Designing a nanobody against a Thalassotalea STAS/SEC14 domain-containing protein

Target sequence: MRESNASMHGYYQVSYENNIVIATLKGAWNENTAHAFSDDFKLEASALVANNWGHIVYLCDWEMGVPGVDKILESLVAWCIDNGLTHAAHVVGKSKITEKYAGKIVHSKDQIFTKQVFHDEQQALQWLSEFDYTLK

Starting nanobody, numbered sequentially along the chain: EVQLVESGGGLVQAGGSLGLSCSASGLAVSDASMGWYRQAPGKQREFVARISKEGTTYYADTVKGRFTISRDNAKNTVYLQMNSLKPEDTAVYYCSSRSAVKGEYWGQGTLVTVSS

In silico complex, binder last:
Amino acid sequence: MRESNASMHGYYQVSYENNIVIATLKGAWNENTAHAFSDDFKLEASALVANNWGHIVYLCDWEMGVPGVDKILESLVAWCIDNGLTHAAHVVGKSKITEKYAGKIVHSKDQIFTKQVFHDEQQALQWLSEFDYTLK
Amino acid sequence: EVQLVESGGGLVQAGGSLGLSCSASGLAVSDASMGWYRQAPGKQREFVARISKEGTTYYADTVKGRFTISRDNAKNTVYLQMNSLKPEDTAVYYCSSRSAVKGEYWGQGTLVTVSS
Repeated sequence: MRESNASMHGYYQVSYENNIVIATLKGAWNENTAHAFSDDFKLEASALVANNWGHIVYLCDWEMGVPGVDKILESLVAWCIDNGLTHAAHVVGKSKITEKYAGKIVHSKDQIFTKQVFHDEQQALQWLSEFDYTLK
Repeated sequence: EVQLVESGGGLVQAGGSLGLSCSASGLAVSDASMGWYRQAPGKQREFVARISKEGTTYYADTVKGRFTISRDNAKNTVYLQMNSLKPEDTAVYYCSSRSAVKGEYWGQGTLVTVSS
């Protein structure tokens, strides 16, 4: 497990279990936090890149970040897809800001990657299990 | 449009070595995650090795220390050097490419037979 330090703007935690990378994002991020998250995400995911893998991310308390954060996260997503990510479940709360952001669904050109938004963790885990991605 | 062509398969004695090549067209091997997989008769396809766009290599536990994946960007070719071969390495070997931009492609495979 890897996580943000107490002096960062925003909070993250990233780990993996079985064939799923698990992340929690909170608060408003600057570019430093996004770079640290990207590095820590890749380190955790590196245990899974031998095969296809799934991702679940908890965004209930995430307030996004400054403009440069989007580019860093887009670059991370591209790396993940290149390295075997096939399905990402985004678990969001009822916040209008979080809901609008997570409501955008982006599919890869050749459908090798699917992102889906959920308001309930159990529904997200059930969806991932349809593709053999489970916590254990 | 994208094509991956494996070559170098054949019959080899146990303990021997064999080098496989994967020539790519329609994509630059530097722009994708490139991999080798294998499928033995009656078994599921399994991972062998992968090299990321950044050059990081990954190996299945069953081949670590014996197999080496590498890439030559100038020749647009990916290699799998296989040493200390065992009968259990007998399989059809497939080259793969994966990128967020181009998607995923597979070659037709090359047969490697390791005799005891």

All structures and binding changes described here are computed predictions rather than laboratory measurements.

1. The binder's Arg98, in CDR3, hydrogen-bonds to the backbone of target Ile81, Leu85 and Ile112 and rests against Asp82, Gly84 and Ile112. Could R98T cost the binder some of its grip? Yes, the predicted grip loosens sharply, and the variant has no reliable placement on the target. Threonine is probably too short to replace a side chain that donates hydrogen bonds in several directions. The starting design remains the current lead.

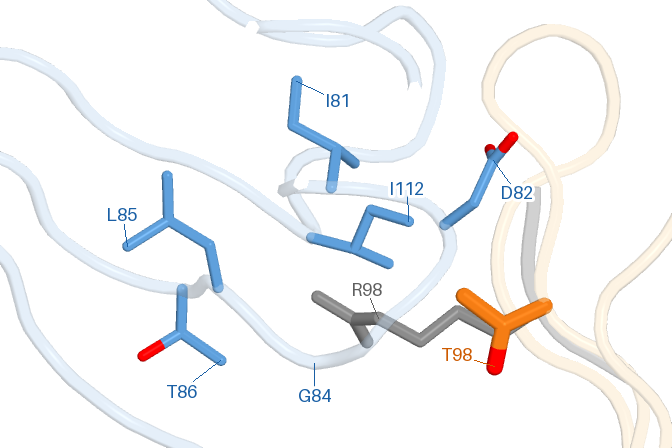
R98T laid onto the earlier pose near target Ile81, Leu85 and Ile112, with the old side chain gray, the new one orange and target residues blue. Here and below, any dashes link polar atoms that lie close in one sampled model; some don't hold up in repeat predictions, and the text doesn't count them.

2. Also in CDR3, Ala100 lies against target Ile81 and hydrogen-bonds to Asp82 through its own backbone. Does A100P improve predicted binding, or is it a liability? It is a serious liability, leaving the binding mode uncertain, and is dropped. Proline has no backbone NH to donate and restricts the loop's shape, either of which could undo the bond to Asp82.

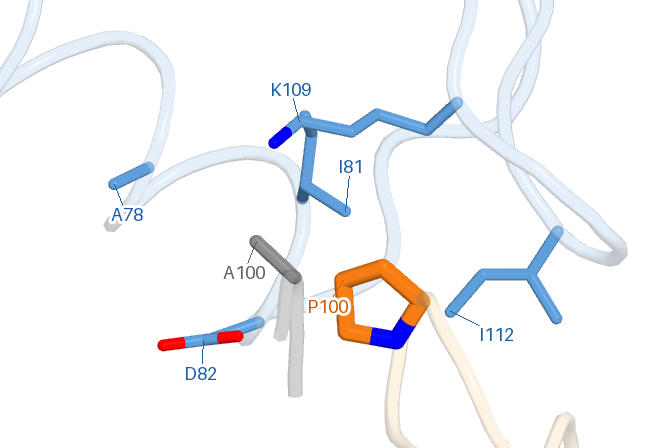
A100P beside target Ala78, Ile81 and Asp82.

3. Ser52, in the binder's CDR2, only grazes target Asn83. Is S52A expected to enhance affinity or reduce it? It is expected to enhance it, and the variant becomes the current lead. Alanine makes just as little contact, but the binder's Glu54 gains a hydrogen bond to target Trp79. The benefit may be indirect, with loss of the hydroxyl letting the loop settle differently.

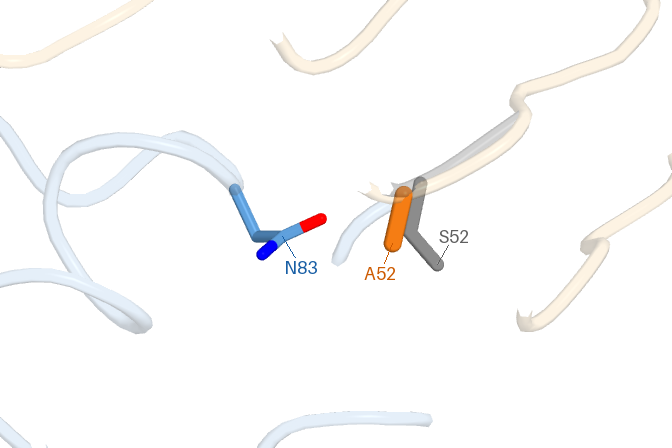
S52A beside target Asn83.

4. What happens to binding in the E54D variant, which shortens the CDR2 side chain now bonded to target Trp79? It likely goes down, so Glu54 stays. Aspartate keeps the negative charge but makes no lasting contact with the target. With one carbon fewer, its carboxylate probably falls short of the tryptophan's ring NH.

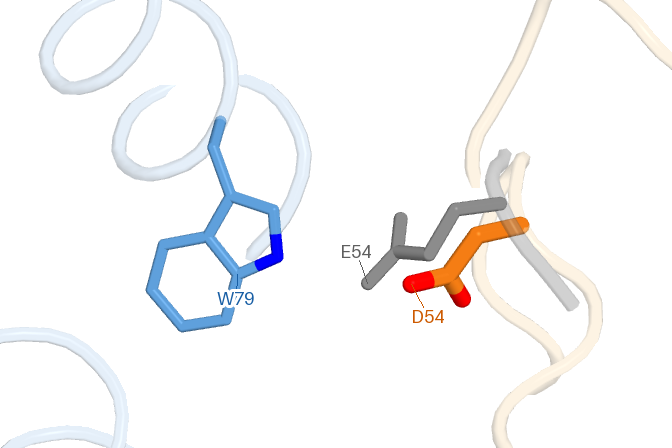
E54D beside target Trp79.

5. Arg50, also in CDR2, hydrogen-bonds to the backbone of target Val49. Could R50D weaken the binder's hold? Yes, the predicted hold is far weaker, with no dependable docking, and the mutation is discarded. A backbone carbonyl needs a donor, which aspartate cannot supply, and the short side chain likely lacks the reach as well.

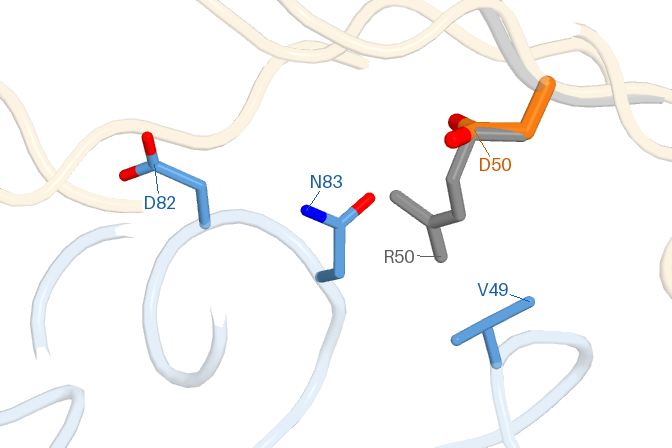
R50D laid onto the earlier pose near target Val49, Asp82 and Asn83.

6. The ring of Tyr58, in the binder's CDR2, sits against target Ser46 and Val49. Does Y58L help predicted binding or hurt it? It hurts badly, and the complex can no longer be modelled with confidence. Leucine is hydrophobic too, but this patch seems to need the broad, flat face of an aromatic ring. The current lead is unchanged.

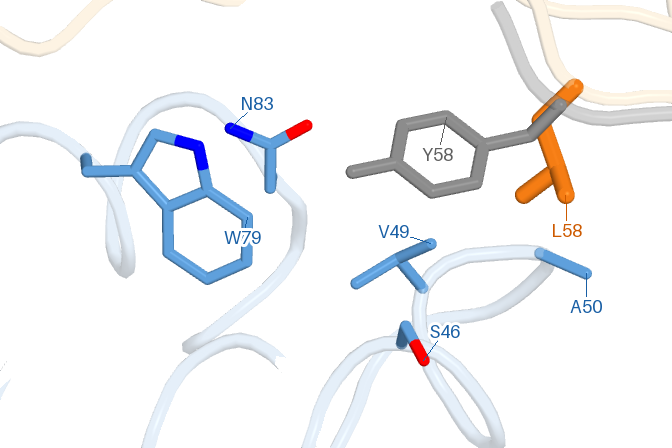
Y58L near target Ser46, Val49 and Trp79.

7. Is E54F, which puts an aromatic ring in place of the binder's hydrogen-bond partner for target Trp79, expected to raise or lower affinity? It is expected to lower it greatly, and no convincing arrangement of the two proteins emerges. Phenylalanine cannot replace the carboxylate's bond, and its bulk may add to the trouble, since the loss exceeds that with aspartate. Glu54 is kept.

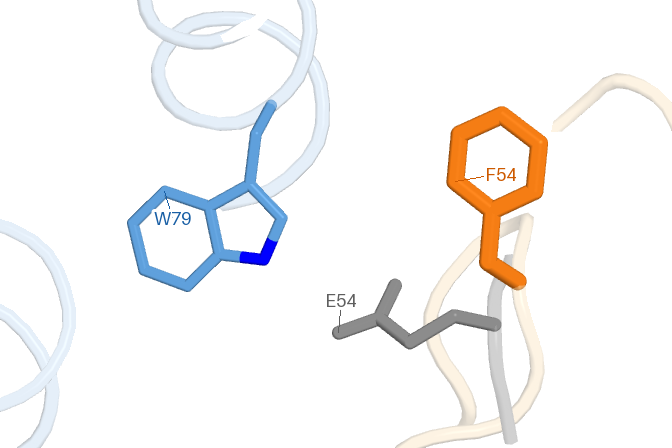
E54F beside target Trp79.

8. Lys102, in CDR3, just brushes target Asp110. What happens to binding in the K102Y variant? It likely goes up, making this the current lead. Tyrosine only skims target Lys109 and Asp110, but the binder's Ala100 gains a backbone-to-backbone hydrogen bond with Lys109. Removing a positive charge near that lysine, or steadying CDR3, may let the two main chains meet.

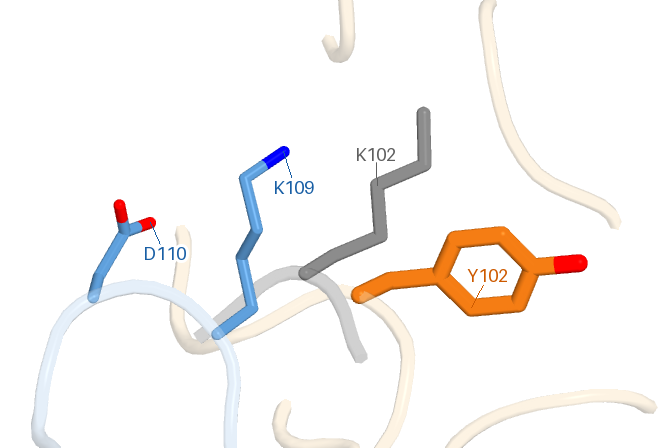
K102Y beside target Lys109 and Asp110.

9. The binder's Ser99 makes only glancing contact with target Asp82 and Ile112. Could S99T, adding a single methyl group, cost any grip? Yes, the predicted grip loosens a great deal, so serine stays. Threonine's own contacts are equally faint, but the bond from Ala100 to target Lys109 disappears. A branched side chain may distort the stretch of CDR3 between Arg98 and Ala100.

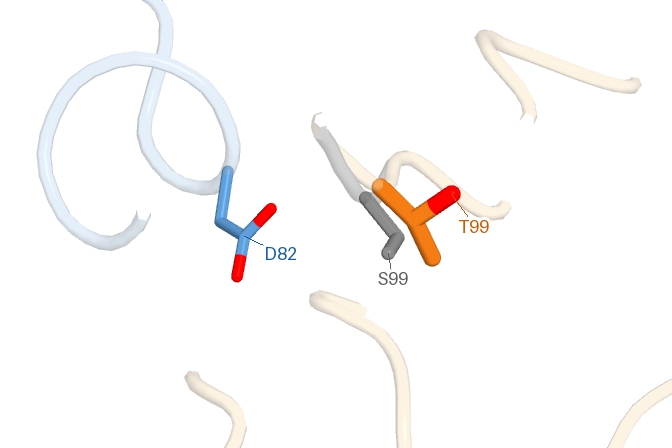
S99T beside target Asp82.

10. In the current lead, Arg50 bonds to the backbone of target Val49 and also leans on Asn83. Is R50Y a predicted improvement or a liability? It is a major liability and is set aside. Tyrosine lies against Val49 and Asn83 and hydrogen-bonds to Asn83 and the Asp82 backbone, while the binder's Tyr37 gains a bond to the backbone of target Ala50. However, the Val49 bond goes, Ser33 stops packing against target Asp82, and Ala100 loses its bond to target Lys109. The ring may shift the binder enough that the new contacts cannot repay those losses.

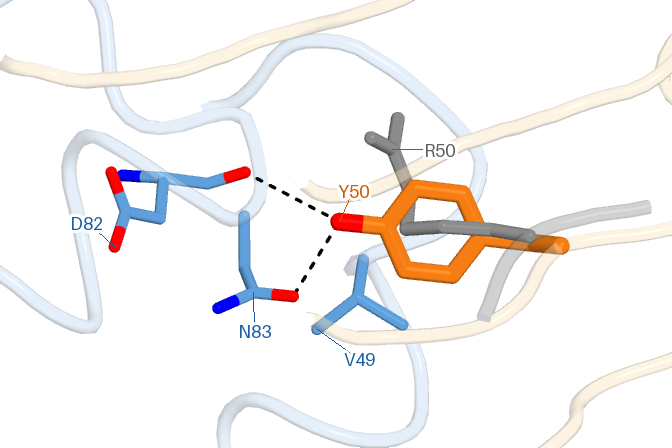
R50Y among target Val49, Asp82 and Asn83.

11. R50M offers a long, flexible, uncharged side chain where arginine meets target Val49 and Asn83. Is it expected to enhance affinity or reduce it? It is expected to reduce it steeply, and the binder finds no trustworthy position. Together with aspartate and tyrosine, methionine suggests that length or bulk is not enough without arginine's charged, hydrogen-bonding tip. Arg50 remains.

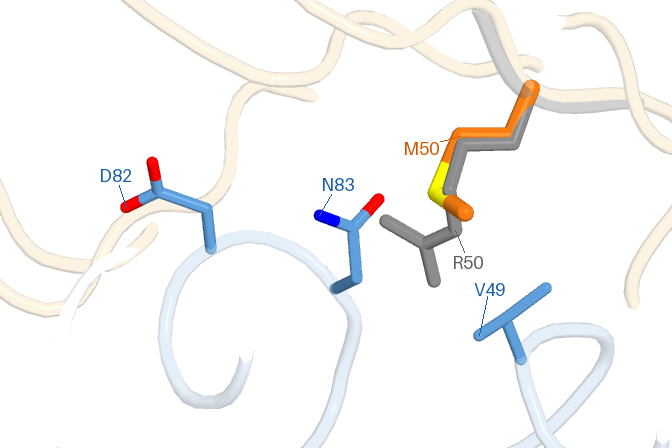
R50M laid onto the earlier pose near target Val49, Asp82 and Asn83.

12. Ser33, in CDR1, nestles against target Asp82 and hydrogen-bonds to its backbone. What happens to binding in the S33R variant? It likely falls a long way, and the current lead stands. Arginine contacts Asp82 and Asn83 but forms no salt bridge and gives up serine's hydrogen bond. The binder's Arg50 gains a bond to the backbone of target Ala50, while Glu54 loses its bond to target Trp79. The large side chain probably crowds a closely fitted spot.

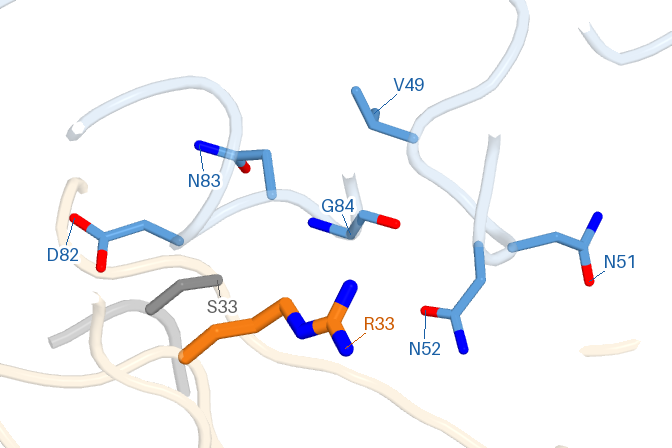
S33R near target Asp82, Asn83 and Gly84.

13. The binder's Ala100 now rests on target Ala78 and Ile81, and its backbone bonds to Asp82 and Lys109. Could A100H loosen that grip? No, the predicted grip tightens, and the variant takes over as the current lead. Histidine keeps all these contacts and adds a side-chain hydrogen bond to Asp82. Unlike proline, it preserves the backbone NH, and its ring supplies a further donor, which likely explains the gain.

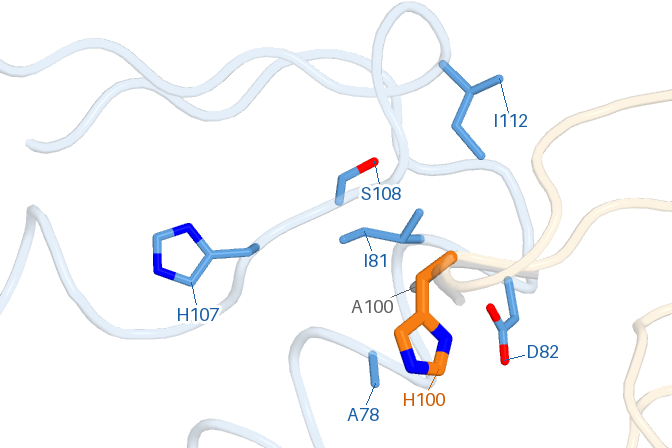
A100H near target Ala78, Ile81 and Asp82.

14. Arg98 still ties the binder to the backbone of target Ile81, Leu85 and Ile112. Does R98H improve predicted binding or impair it? It impairs it severely, leaving the docking in doubt, and is not kept. Histidine can donate hydrogen bonds, but its compact, usually neutral ring probably cannot span these carbonyls.

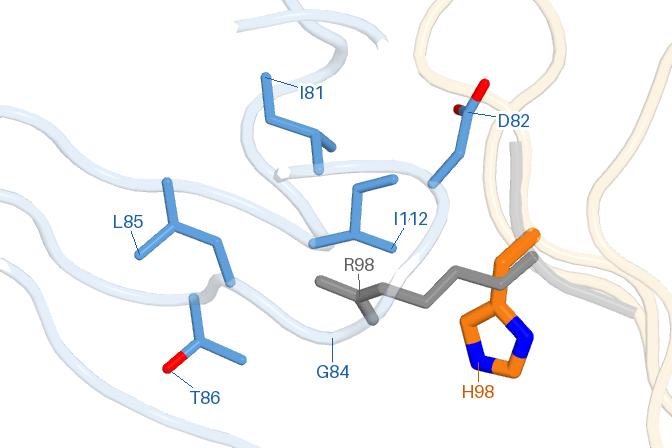
R98H near target Ile81, Leu85 and Ile112.

15. R98K keeps a long, positively charged side chain facing the same target backbone groups. Is affinity expected to rise or fall? It is expected to fall, though less drastically than with threonine or histidine. Lysine still lies against target Asp82 and finds a hydrogen bond to Asn52, but arginine's backbone bonds are lost. Length and charge seem to help without replacing the forked guanidinium group, so Arg98 stays.

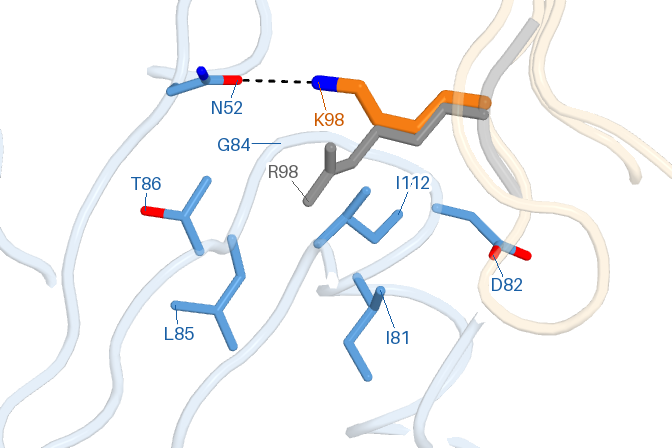
R98K near target Asn52, Ile81, Asp82 and Leu85.

16. What happens to binding in the Y58W variant, which enlarges the binder's ring lying on target Ser46 and Val49? It likely goes up, and this becomes the current lead. Tryptophan keeps both contacts, extends to target Trp79 and Asn83, and hydrogen-bonds to Ser46. The binder's Ser33 trades its bond to the Asp82 backbone for one to Asn83, and framework Tyr37 gains a bond to the backbone of target Ala50. Set beside leucine, this suggests that the patch rewards a wide aromatic surface.

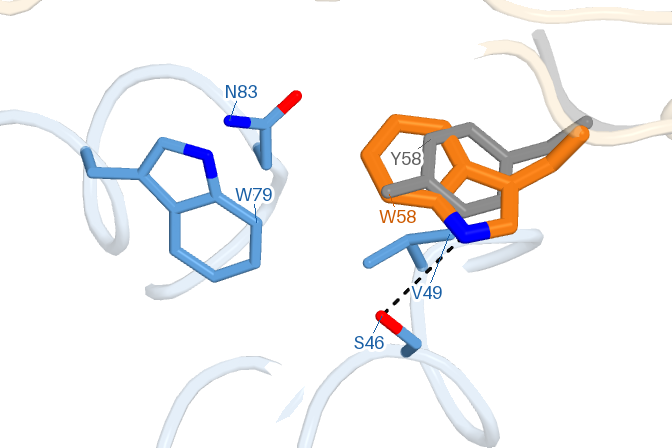
Y58W among target Ser46, Val49, Trp79 and Asn83.

17. R98G removes the side chain that links the binder to target Ile81, Leu85 and Ile112. Could it cost the current lead some of its grip? Yes, the predicted loss is large, with no well-defined complex, and the mutation is rejected. Glycine likely leaves the site empty and the loop more mobile, and the gains made elsewhere do not compensate.

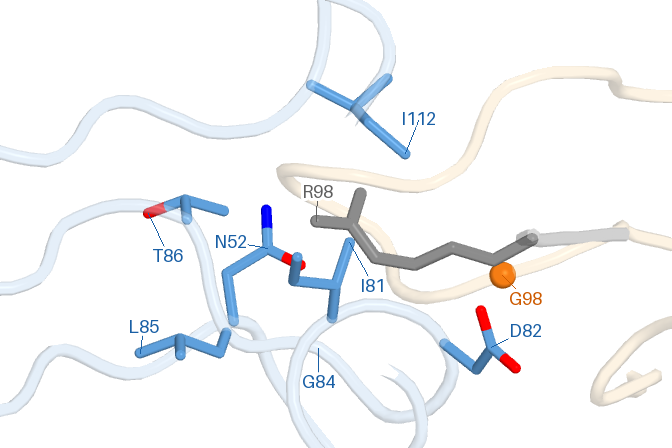
R98G laid onto the earlier pose near target Ile81, Leu85 and Ile112.

18. R98Y puts a large ring with a hydroxyl where the binder's arginine bonds to those backbone groups and rests on target Asp82, Gly84 and Ile112. Is it a predicted help or a liability? It is a heavy liability, and the variant cannot be placed with any assurance. A rigid ring with one donor is probably a poor match for a cluster of carbonyls. The current lead keeps Arg98.

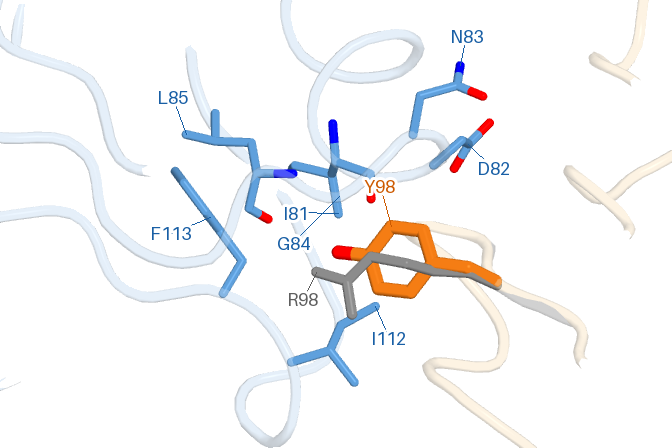
R98Y near target Ile81, Asp82, Leu85 and Ile112.

The best design overall is S52A+Y58W+A100H+K102Y, which has a confidently modelled interface and is predicted to bind far better than the starting nanobody.

Final sequence: EVQLVESGGGLVQAGGSLGLSCSASGLAVSDASMGWYRQAPGKQREFVARIAKEGTTWYADTVKGRFTISRDNAKNTVYLQMNSLKPEDTAVYYCSSRSHVYGEYWGQGTLVTVSS

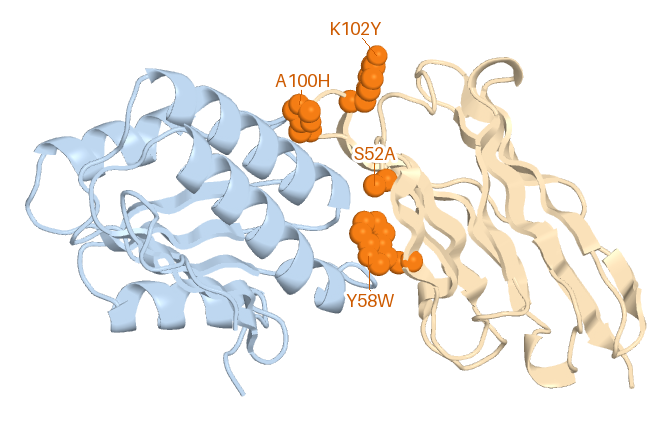
The whole final complex, with the target pale blue, the binder pale orange and the side chains that differ from the start as orange spheres.

The predictions favor a binder that supplies hydrogen bonds to this target's exposed backbone while covering the helical surface from Ala78 to Asn83. On the binder, they favor arginine at 98 for the backbone of target Ile81, Leu85 and Ile112, and arginine at 50 for that of Val49. Every replacement tried at either position lowers predicted binding, even lysine at 98.

Around these anchors, the models prefer a broad aromatic at binder position 58, tryptophan above all, to cover target Ser46, Val49, Trp79 and Asn83. Glutamate at 54 reaches target Trp79, and histidine at 100 engages Asp82 while its backbone bonds to Asp82 and Lys109. Framework Tyr37 and Phe47 meet target Ala50. Alanine at 52 and tyrosine at 102 are also favored, apparently for their effect on neighboring contacts.

The predictions argue for keeping small serines at binder positions 33 and 99, where arginine and threonine respectively are costly. They also argue against proline at 100, leucine at 58, and aspartate or phenylalanine at 54. New contacts are no guarantee of better predicted binding when they come at the expense of existing hydrogen bonds.